The target is a DNA polymerase beta domain protein region from the Bacteroidota/Chlorobiota group, possibly a single domain of a longer protein.

Target sequence: METTQNIANKLSKLKVRLKERYPISSMALFGSYARNEQTDTSDVDIMVEFDGKIGIRFIDLANEIEKALGLKVDLVSKKGIKEQYLNTILSDLIYV

The binder is an antibody Fv, with a heavy chain (HC) and a light chain (LC), each numbered sequentially from its first residue.

Starting design, HC and LC: VH: EVQLQQSGPELVKPGASVKVSCKASGYTFTNEFIYWVKQNHGESLEWIAYIDLRDEGTFYNQKFQGKATVTLDKSSSTAFMHLNSLTSEDSAVYYCARLGRRSDFWGQGTLVTVSA VL: QAVVTQESALTTSPGETVTLTCRSSTGALTDDYYVNWVQEKPDHLFSGLIGVTSNRYPGVPARFSGSLTGDKAVLTITGAQTEDEAIYFCALISSDSMVFGGGTKLTVL

In silico complex, binder last:
Amino acid sequence: METTQNIANKLSKLKVRLKERYPISSMALFGSYARNEQTDTSDVDIMVEFDGKIGIRFIDLANEIEKALGLKVDLVSKKGIKEQYLNTILSDLIYV
Amino acid sequence: EVQLQQSGPELVKPGASVKVSCKASGYTFTNEFIYWVKQNHGESLEWIAYIDLRDEGTFYNQKFQGKATVTLDKSSSTAFMHLNSLTSEDSAVYYCARLGRRSDFWGQGTLVTVSA
Amino acid sequence: QAVVTQESALTTSPGETVTLTCRSSTGALTDDYYVNWVQEKPDHLFSGLIGVTSNRYPGVPARFSGSLTGDKAVLTITGAQTEDEAIYFCALISSDSMVFGGGTKLTVL
Repeated sequence: METTQNIANKLSKLKVRLKERYPISSMALFGSYARNEQTDTSDVDIMVEFDGKIGIRFIDLANEIEKALGLKVDLVSKKGIKEQYLNTILSDLIYV
Repeated sequence: EVQLQQSGPELVKPGASVKVSCKASGYTFTNEFIYWVKQNHGESLEWIAYIDLRDEGTFYNQKFQGKATVTLDKSSSTAFMHLNSLTSEDSAVYYCARLGRRSDFWGQGTLVTVSA
Repeated sequence: QAVVTQESALTTSPGETVTLTCRSSTGALTDDYYVNWVQEKPDHLFSGLIGVTSNRYPGVPARFSGSLTGDKAVLTITGAQTEDEAIYFCALISSDSMVFGGGTKLTVL
């Protein structure tokens, strides 16, 4: 089971490489990993923002992050989150 | 299990419009896309457009800008493609497909025939 | 603007390994694109086989694999079976486009 600190560090380094291929403007952990409540079956919940078109390459990005972390990843884009739900998770965000 | 059910065949006159539906069964919003494909008589495939199921963002093949409009009705889990100003060159079988991280499921196709 | 080229037809026999190729007119298949493979069986029955160049979708037989070799994408069927007789399309996918190849008709005799 990975710690929140280890995941955040891995994502921060990965983000540098990912920005070379994807129009990522920000990346943050949320959910159980951000709250240190993760279990062995917890997904890594990651929110991203983009400053360009991503389109279907969102699928490629999600698979690349999952491969790099070796953990099941739930990748969401900020603009795809309903405003009510977004307000619920804003307090938990750990930007990398 | 995800299944895509498309609306039935259309026989229309030149200048008319058609609206093809594509109903997904069995689930809510995901990190997935519905894309639309035209299969020409020579059996070649052309991508028309896709729509992001999360935010309804759309992306079009420039060839189909102005011809096709894609939309999503989240409450019924149904995607739509509207084709306007039809000509005989628009006669084809049109498919919708649902593309996700672990899936690429295709609908059964909708035959559109534009007859003078 | 890109044209995607596939063999128009290939013939194989049950048990043989067959390789289908997918090339872009704009040169090497780079990190800016990934390739999907789709199978069309008789009566216009389409199903996805491979996503993100090499990721076999759940339920797709293990004999199907995808890769990049040199400047082309490759679909390999290791131990072809009679039910693999179909038309196989590749699609080059970027952030704002999908371009399908012309399809390869595979005959299994």

Every structure and outcome here is computed, not measured, and any of the predicted effects on binding could be wrong.

In the starting model, the antibody sits over the target helix that begins at Ile56. HC Phe33, Tyr50 and Leu99 gather around target Ile56, with Phe33 and Leu99 also reaching target Ile59. Around this greasy center lie polar contacts: HC Arg101 forms a salt bridge with target Glu66, HC Asp55 forms one with target Lys79, and LC Tyr34 hydrogen-bonds to the backbone of target Ile56. Each mutant below is compared with the incumbent, the best design so far.

## Proline in place of HC Leu99

This mutant, with proline in place of Leu99 in CDR-H3, falls far behind the starting design in silico, so the incumbent stays. Leu99 rests against target Ile56 and Ile59. With proline, the model no longer places the residue reliably. A likely reason is that proline's rigid ring restricts the loop and offers less greasy surface than leucine.

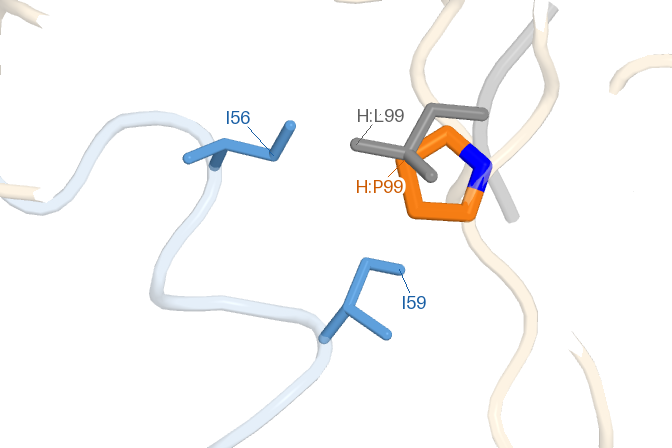
Proline (orange) in place of HC Leu99 (gray), with target Ile56 and Ile59 in blue. These views use one predicted model apiece and draw its polar contacts as dashes; the discussion ignores those that don't recur across predictions.

## Lysine in place of LC Tyr33

Putting lysine in place of Tyr33 in CDR-L1 leaves predicted performance about level with the incumbent, which is kept. Tyr33 makes only marginal contact with target Arg57, and lysine makes no lasting contact at all. With so little interface at stake, a neutral result is unsurprising.

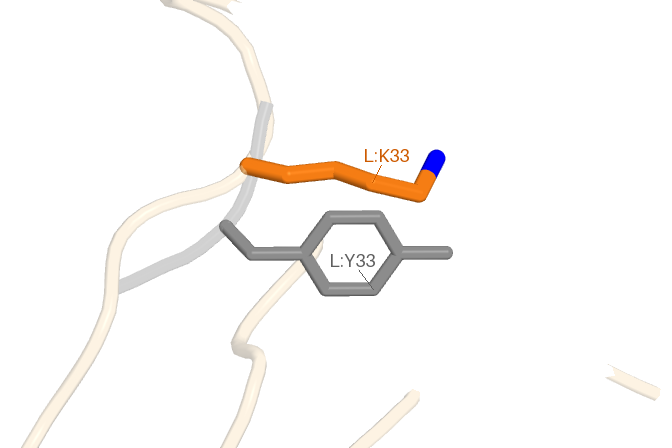
Lysine in place of LC Tyr33, with no target residue close enough to be drawn.

## Leucine in place of HC Phe33, aspartate in place of HC Tyr50, histidine in place of LC Val52

Together, these three replacements outperform the incumbent in silico by a wide margin, and all three are carried forward. In CDR-H1, Leu33 still touches target Gly55, Ile56 and Ile59, just as Phe33 did. In CDR-H2, Asp50 keeps contact with target Ile56 but gives up Tyr50's hydrogen bond to that residue's backbone. In CDR-L2, Val52 only grazes the target, whereas His52 hydrogen-bonds to target Asp60 and also meets target Asn63 and Glu64. The histidine's polar contacts with an acidic patch may help, but this mutant alone cannot divide the credit.

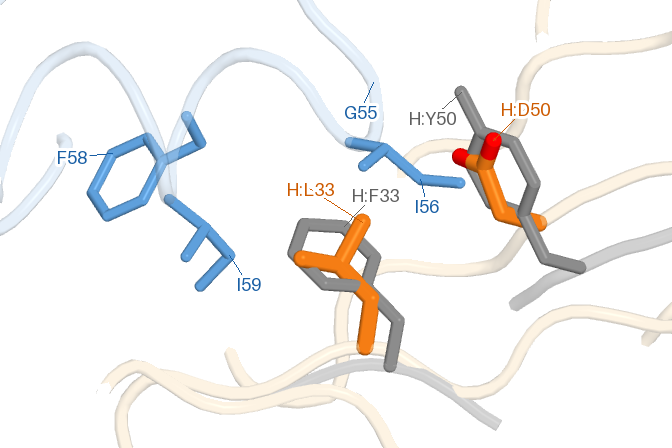
Leucine in place of HC Phe33 and aspartate in place of HC Tyr50, with target Gly55, Ile56, Phe58 and Ile59.

## Tryptophan in place of LC Tyr34

With tryptophan in place of Tyr34 in CDR-L1, the mutant greatly underperforms in silico, and the incumbent remains. Tyr34 lies against target Asp60 and hydrogen-bonds to target Glu64. Tryptophan stays on Asp60 and gains a hydrogen bond there, but loses the one to Glu64. Nearby, HC Tyr35 lets go of target Ile56 and LC His52 lets go of target Glu64. The bulkier ring system may disturb its neighbors.

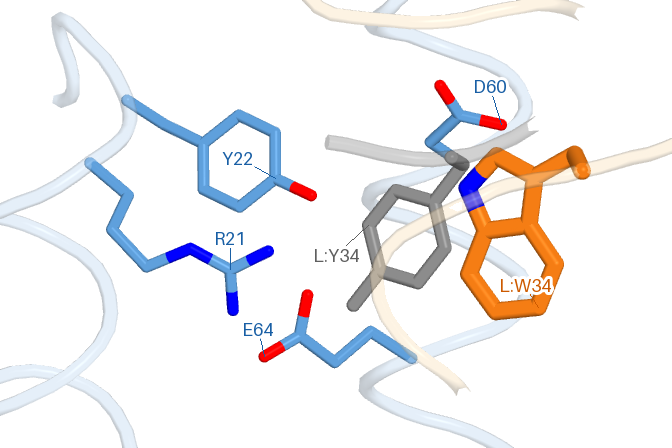
Tryptophan in place of LC Tyr34, with target Arg21, Tyr22, Asp60 and Glu64.

## Threonine in place of HC Asp55, threonine in place of HC Arg101, valine in place of LC His52

This triple mutant is predicted to do far worse than the incumbent, which is retained. In CDR-H3, Arg101 forms a salt bridge with target Glu66 and hydrogen bonds to target Asn63 and the backbone of target Val73; Thr101 merely touches target Ala62 and Asn63. Thr55 still contacts target Lys79, and Val52 loses the hydrogen bond to target Asp60. HC Arg102 picks up a salt bridge with Glu66, yet the design still falls behind. Losing Arg101's charge and reach is a plausible cause, though the three replacements are not separated.

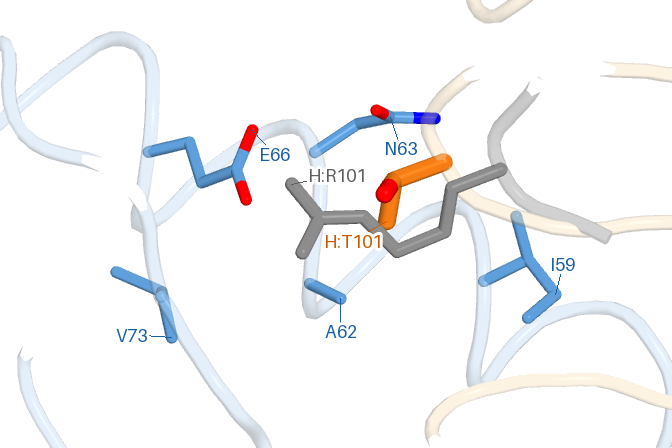
Threonine in place of HC Arg101, with target Ile59, Ala62, Asn63, Glu66 and Val73.

## Lysine in place of HC Arg54

Lysine in place of Arg54 in CDR-H2 underperforms the incumbent in silico by a large margin and is not adopted. Arg54 lies against target Val76, while Lys54 only brushes target Gly80. Both side chains are positively charged, so charge alone does not seem to be enough here; arginine's larger, flatter end group may suit the surface better.

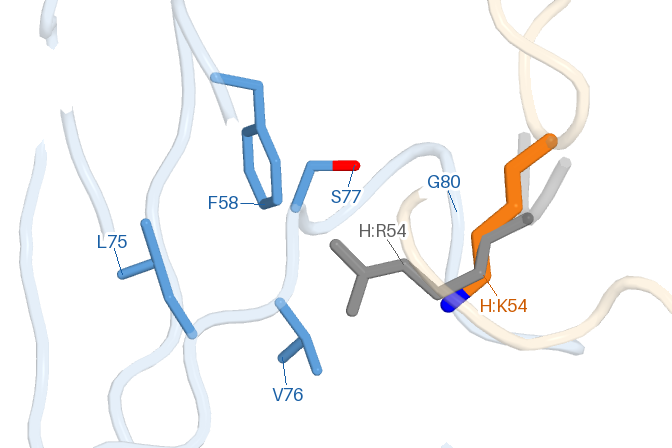
Lysine in place of HC Arg54, with target Phe58, Leu75, Val76, Ser77 and Gly80.

## Alanine in place of LC Thr30

The mutant with alanine in place of Thr30 in CDR-L1 outperforms the incumbent in silico and takes its place. Neither threonine nor alanine holds a steady contact with the target, so the contacts do not explain the gain.

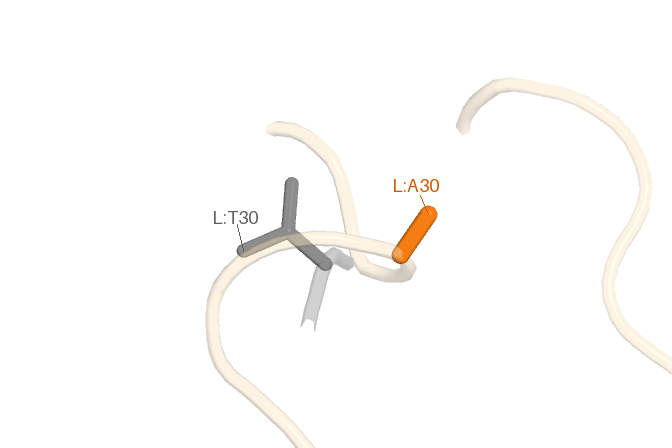
Alanine in place of LC Thr30, with no target residue close enough to be drawn.

## Serine in place of HC Leu33

Here serine replaces Leu33, and the predicted result is far poorer; the incumbent stands. Leu33 covers target Gly55, Ile56 and Ile59, but Ser33 reaches only Ile56. New contacts appear elsewhere, including a salt bridge between HC Asp50 and target Arg57, without making up the deficit. A small polar side chain probably fills this greasy site poorly.

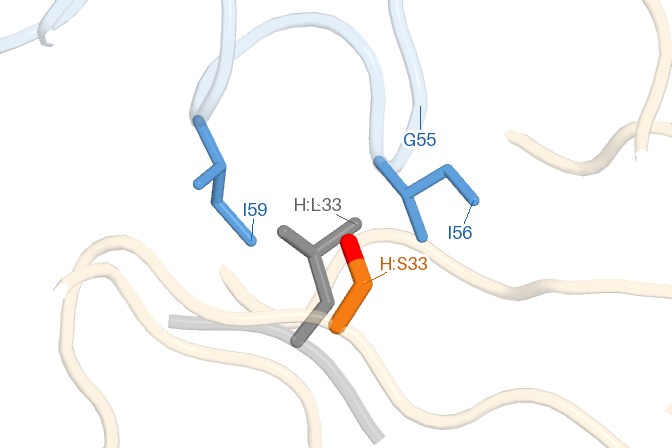
Serine in place of HC Leu33, with target Gly55, Ile56 and Ile59.

## Phenylalanine in place of HC Asp55, histidine in place of HC Arg101, valine in place of LC His52

This combination sits far below the incumbent in silico and is dropped. The whole antibody is modelled in a different pose. Phe55 now meets target Phe30, Val76, Ile81 and Tyr85, in place of Asp55's contact with target Lys79 and hydrogen bond to target Ser77. His101 has no steady contact, so Arg101's salt bridge with target Glu66 is gone, and Val52 touches only target Ile59. The large aromatic side chain may favor the greasy patch it finds, but with three replacements the cause stays open.

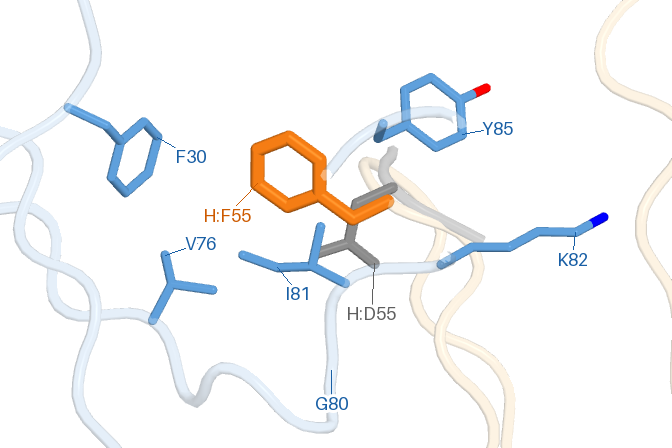
Phenylalanine in place of HC Asp55, the old binder laid onto the new pose, with target Phe30, Val76, Gly80, Ile81, Lys82 and Tyr85.

## Asparagine in place of HC Asp52

Asparagine in place of Asp52 in CDR-H2 gives a mutant that outperforms the incumbent in silico, and it is carried forward. Asp52 has no steady contact, and Asn52 does little more than graze target Phe58. Elsewhere, LC Tyr34 now also rests against target Glu64, and LC Met98 reaches target Ile56. The replacement removes a negative charge, but its direct contacts are too slight to account for the gain.

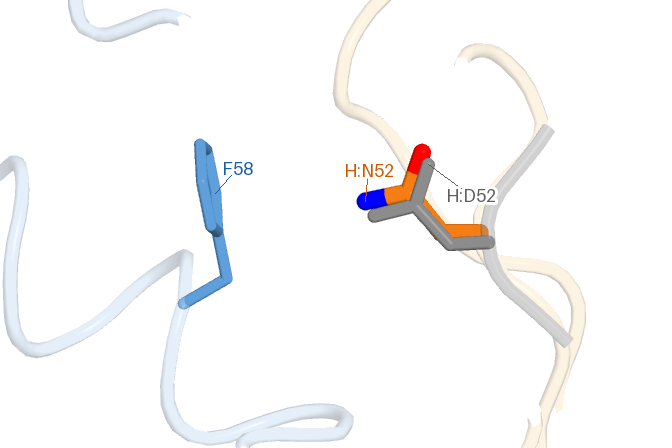
Asparagine in place of HC Asp52, with target Phe58.

## Lysine in place of HC Leu33

With lysine in place of Leu33, the mutant trails the incumbent badly in silico, and leucine is kept. Leu33's contacts with target Gly55, Ile56 and Ile59 cannot be traced in the mutant, because the model settles on no reliable placement. Burying a charged side chain against isoleucines is generally unfavorable, which fits the result.

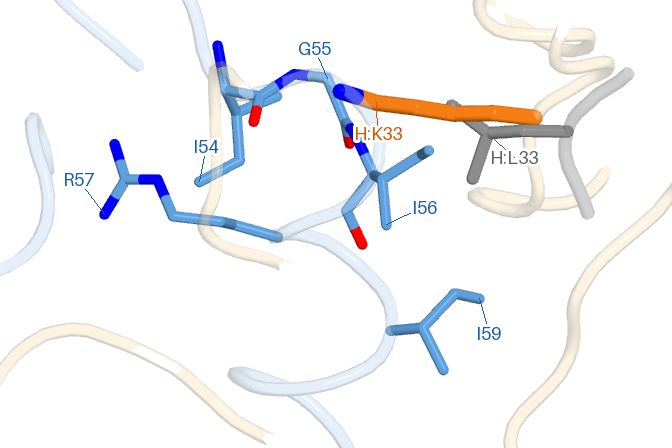
Lysine in place of HC Leu33, laid onto the earlier design's pose, with target Ile54, Gly55, Ile56, Arg57 and Ile59.

## Valine in place of HC Phe59

Valine in place of Phe59 in CDR-H2 roughly matches the incumbent in silico, so nothing changes. Both side chains touch target Lys53 and Gly55, although LC Ile93 loses its contact with target Arg57. A smaller greasy residue appears to serve about as well at this position.

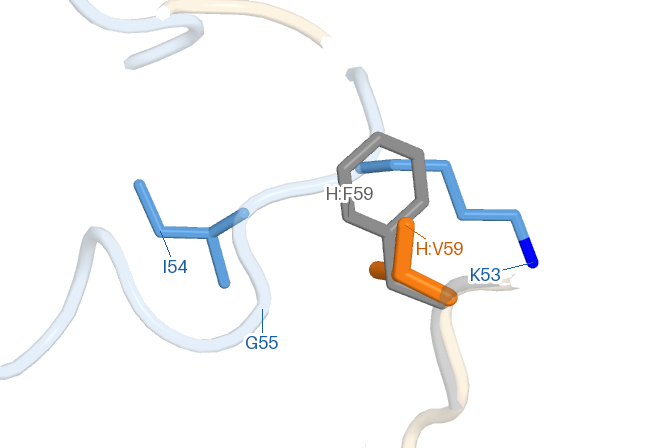
Valine in place of HC Phe59, with target Lys53, Ile54 and Gly55.

## Asparagine in place of HC Asp50, glutamate in place of LC Asp32, phenylalanine in place of LC His52

These three replacements together do far worse than the incumbent in silico and are set aside. In the incumbent, Asp50 touches target Gly55 and Ile56, Asp32 barely meets target Arg21, and His52 hydrogen-bonds to target Asp60. None of the new residues is placed reliably. Phenylalanine cannot replace histidine's hydrogen bond, but the blame cannot be assigned to one replacement.

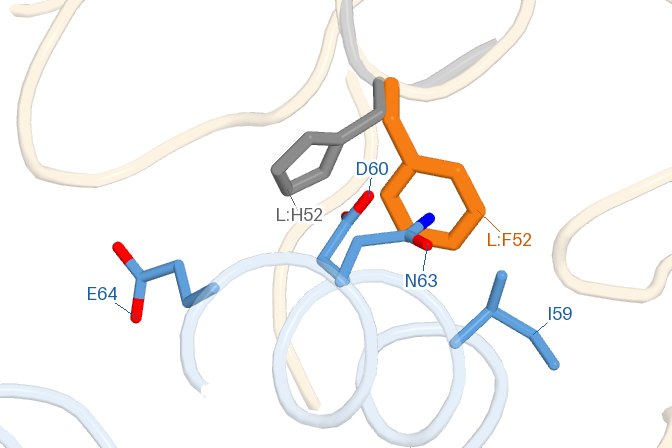
Phenylalanine in place of LC His52, laid onto the earlier design's pose, with target Ile59, Asp60, Asn63 and Glu64.

## Tyrosine in place of HC Leu33, isoleucine in place of HC Asp50, tyrosine in place of LC Asn55

This triple mutant also underperforms heavily in silico, leaving the incumbent in place. Leu33 and Asp50 both contact target Gly55 and Ile56, while LC Asn55 only skims target Asn63. The model finds no dependable placement for any of the three new residues. Two of them are much bulkier than those they replace, so crowding is possible, but the effects are not separated.

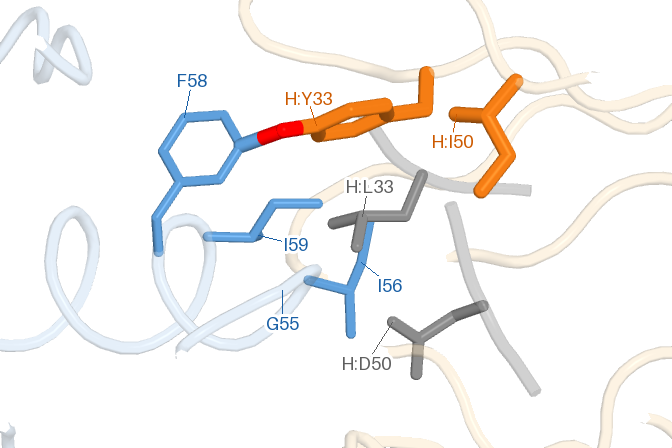
Tyrosine in place of HC Leu33 and isoleucine in place of HC Asp50, with target Gly55, Ile56, Phe58 and Ile59.

## Valine in place of LC His52

Valine in place of His52, now tested alone, underperforms the incumbent in silico, though not drastically, and histidine stays. His52 hydrogen-bonds to target Asp60 and touches target Asn63; Val52 keeps only the Asn63 contact. Valine's side chain cannot hydrogen-bond, which probably explains at least part of the loss.

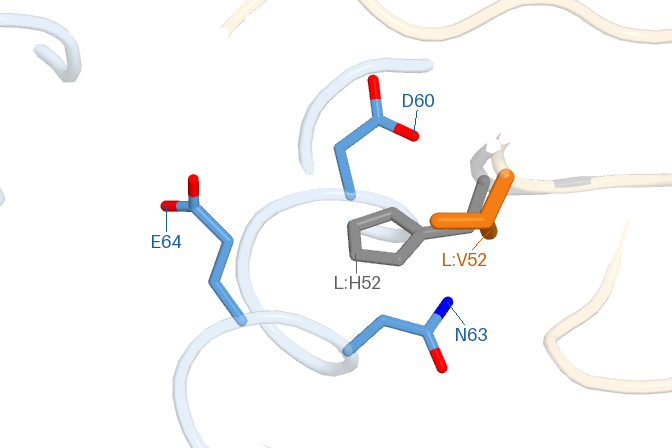
Valine in place of LC His52, with target Asp60, Asn63 and Glu64.

## What this target wants from a binder

The overall best design carries Leu33, Asp50 and Asn52 in HC, and Ala30 and His52 in LC. It far outperforms the starting design in silico.

Final design, HC and LC: VH: EVQLQQSGPELVKPGASVKVSCKASGYTFTNELIYWVKQNHGESLEWIADINLRDEGTFYNQKFQGKATVTLDKSSSTAFMHLNSLTSEDSAVYYCARLGRRSDFWGQGTLVTVSA VL: QAVVTQESALTTSPGETVTLTCRSSTGALADDYYVNWVQEKPDHLFSGLIGHTSNRYPGVPARFSGSLTGDKAVLTITGAQTEDEAIYFCALISSDSMVFGGGTKLTVL

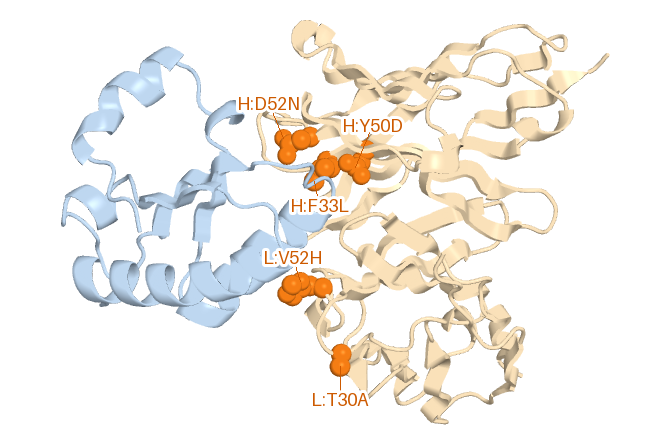
The whole final complex, target pale blue and binder pale orange, with the side chains that differ from the start as orange spheres.

The predictions favor a greasy center over target Ile56 and Ile59. Leucine suits HC 33, where serine and lysine each fare far worse, as does tyrosine in a combined mutant. Leucine also suits HC 99, where proline is strongly disfavored.

Around that center, polar side chains matter. Arginine is favored at HC 54, where lysine is a poor substitute. Tyrosine is favored over tryptophan at LC 34, beside target Asp60 and Glu64. Histidine is favored over valine at LC 52, where it hydrogen-bonds to Asp60.

Other lessons are less certain. Arginine at HC 101, facing target Glu66, and aspartate at HC 55, near target Lys79, look worth keeping, but their replacements were only tried in combination. The same holds for aspartate at HC 50. HC 59 accepts phenylalanine or valine, and LC 33 tolerates lysine. Alanine at LC 30 and asparagine at HC 52 are predicted improvements that the contacts do not explain.

The main things to avoid, then, are polar or charged side chains at HC 33, proline at HC 99, and the loss of the hydrogen bond from LC 52.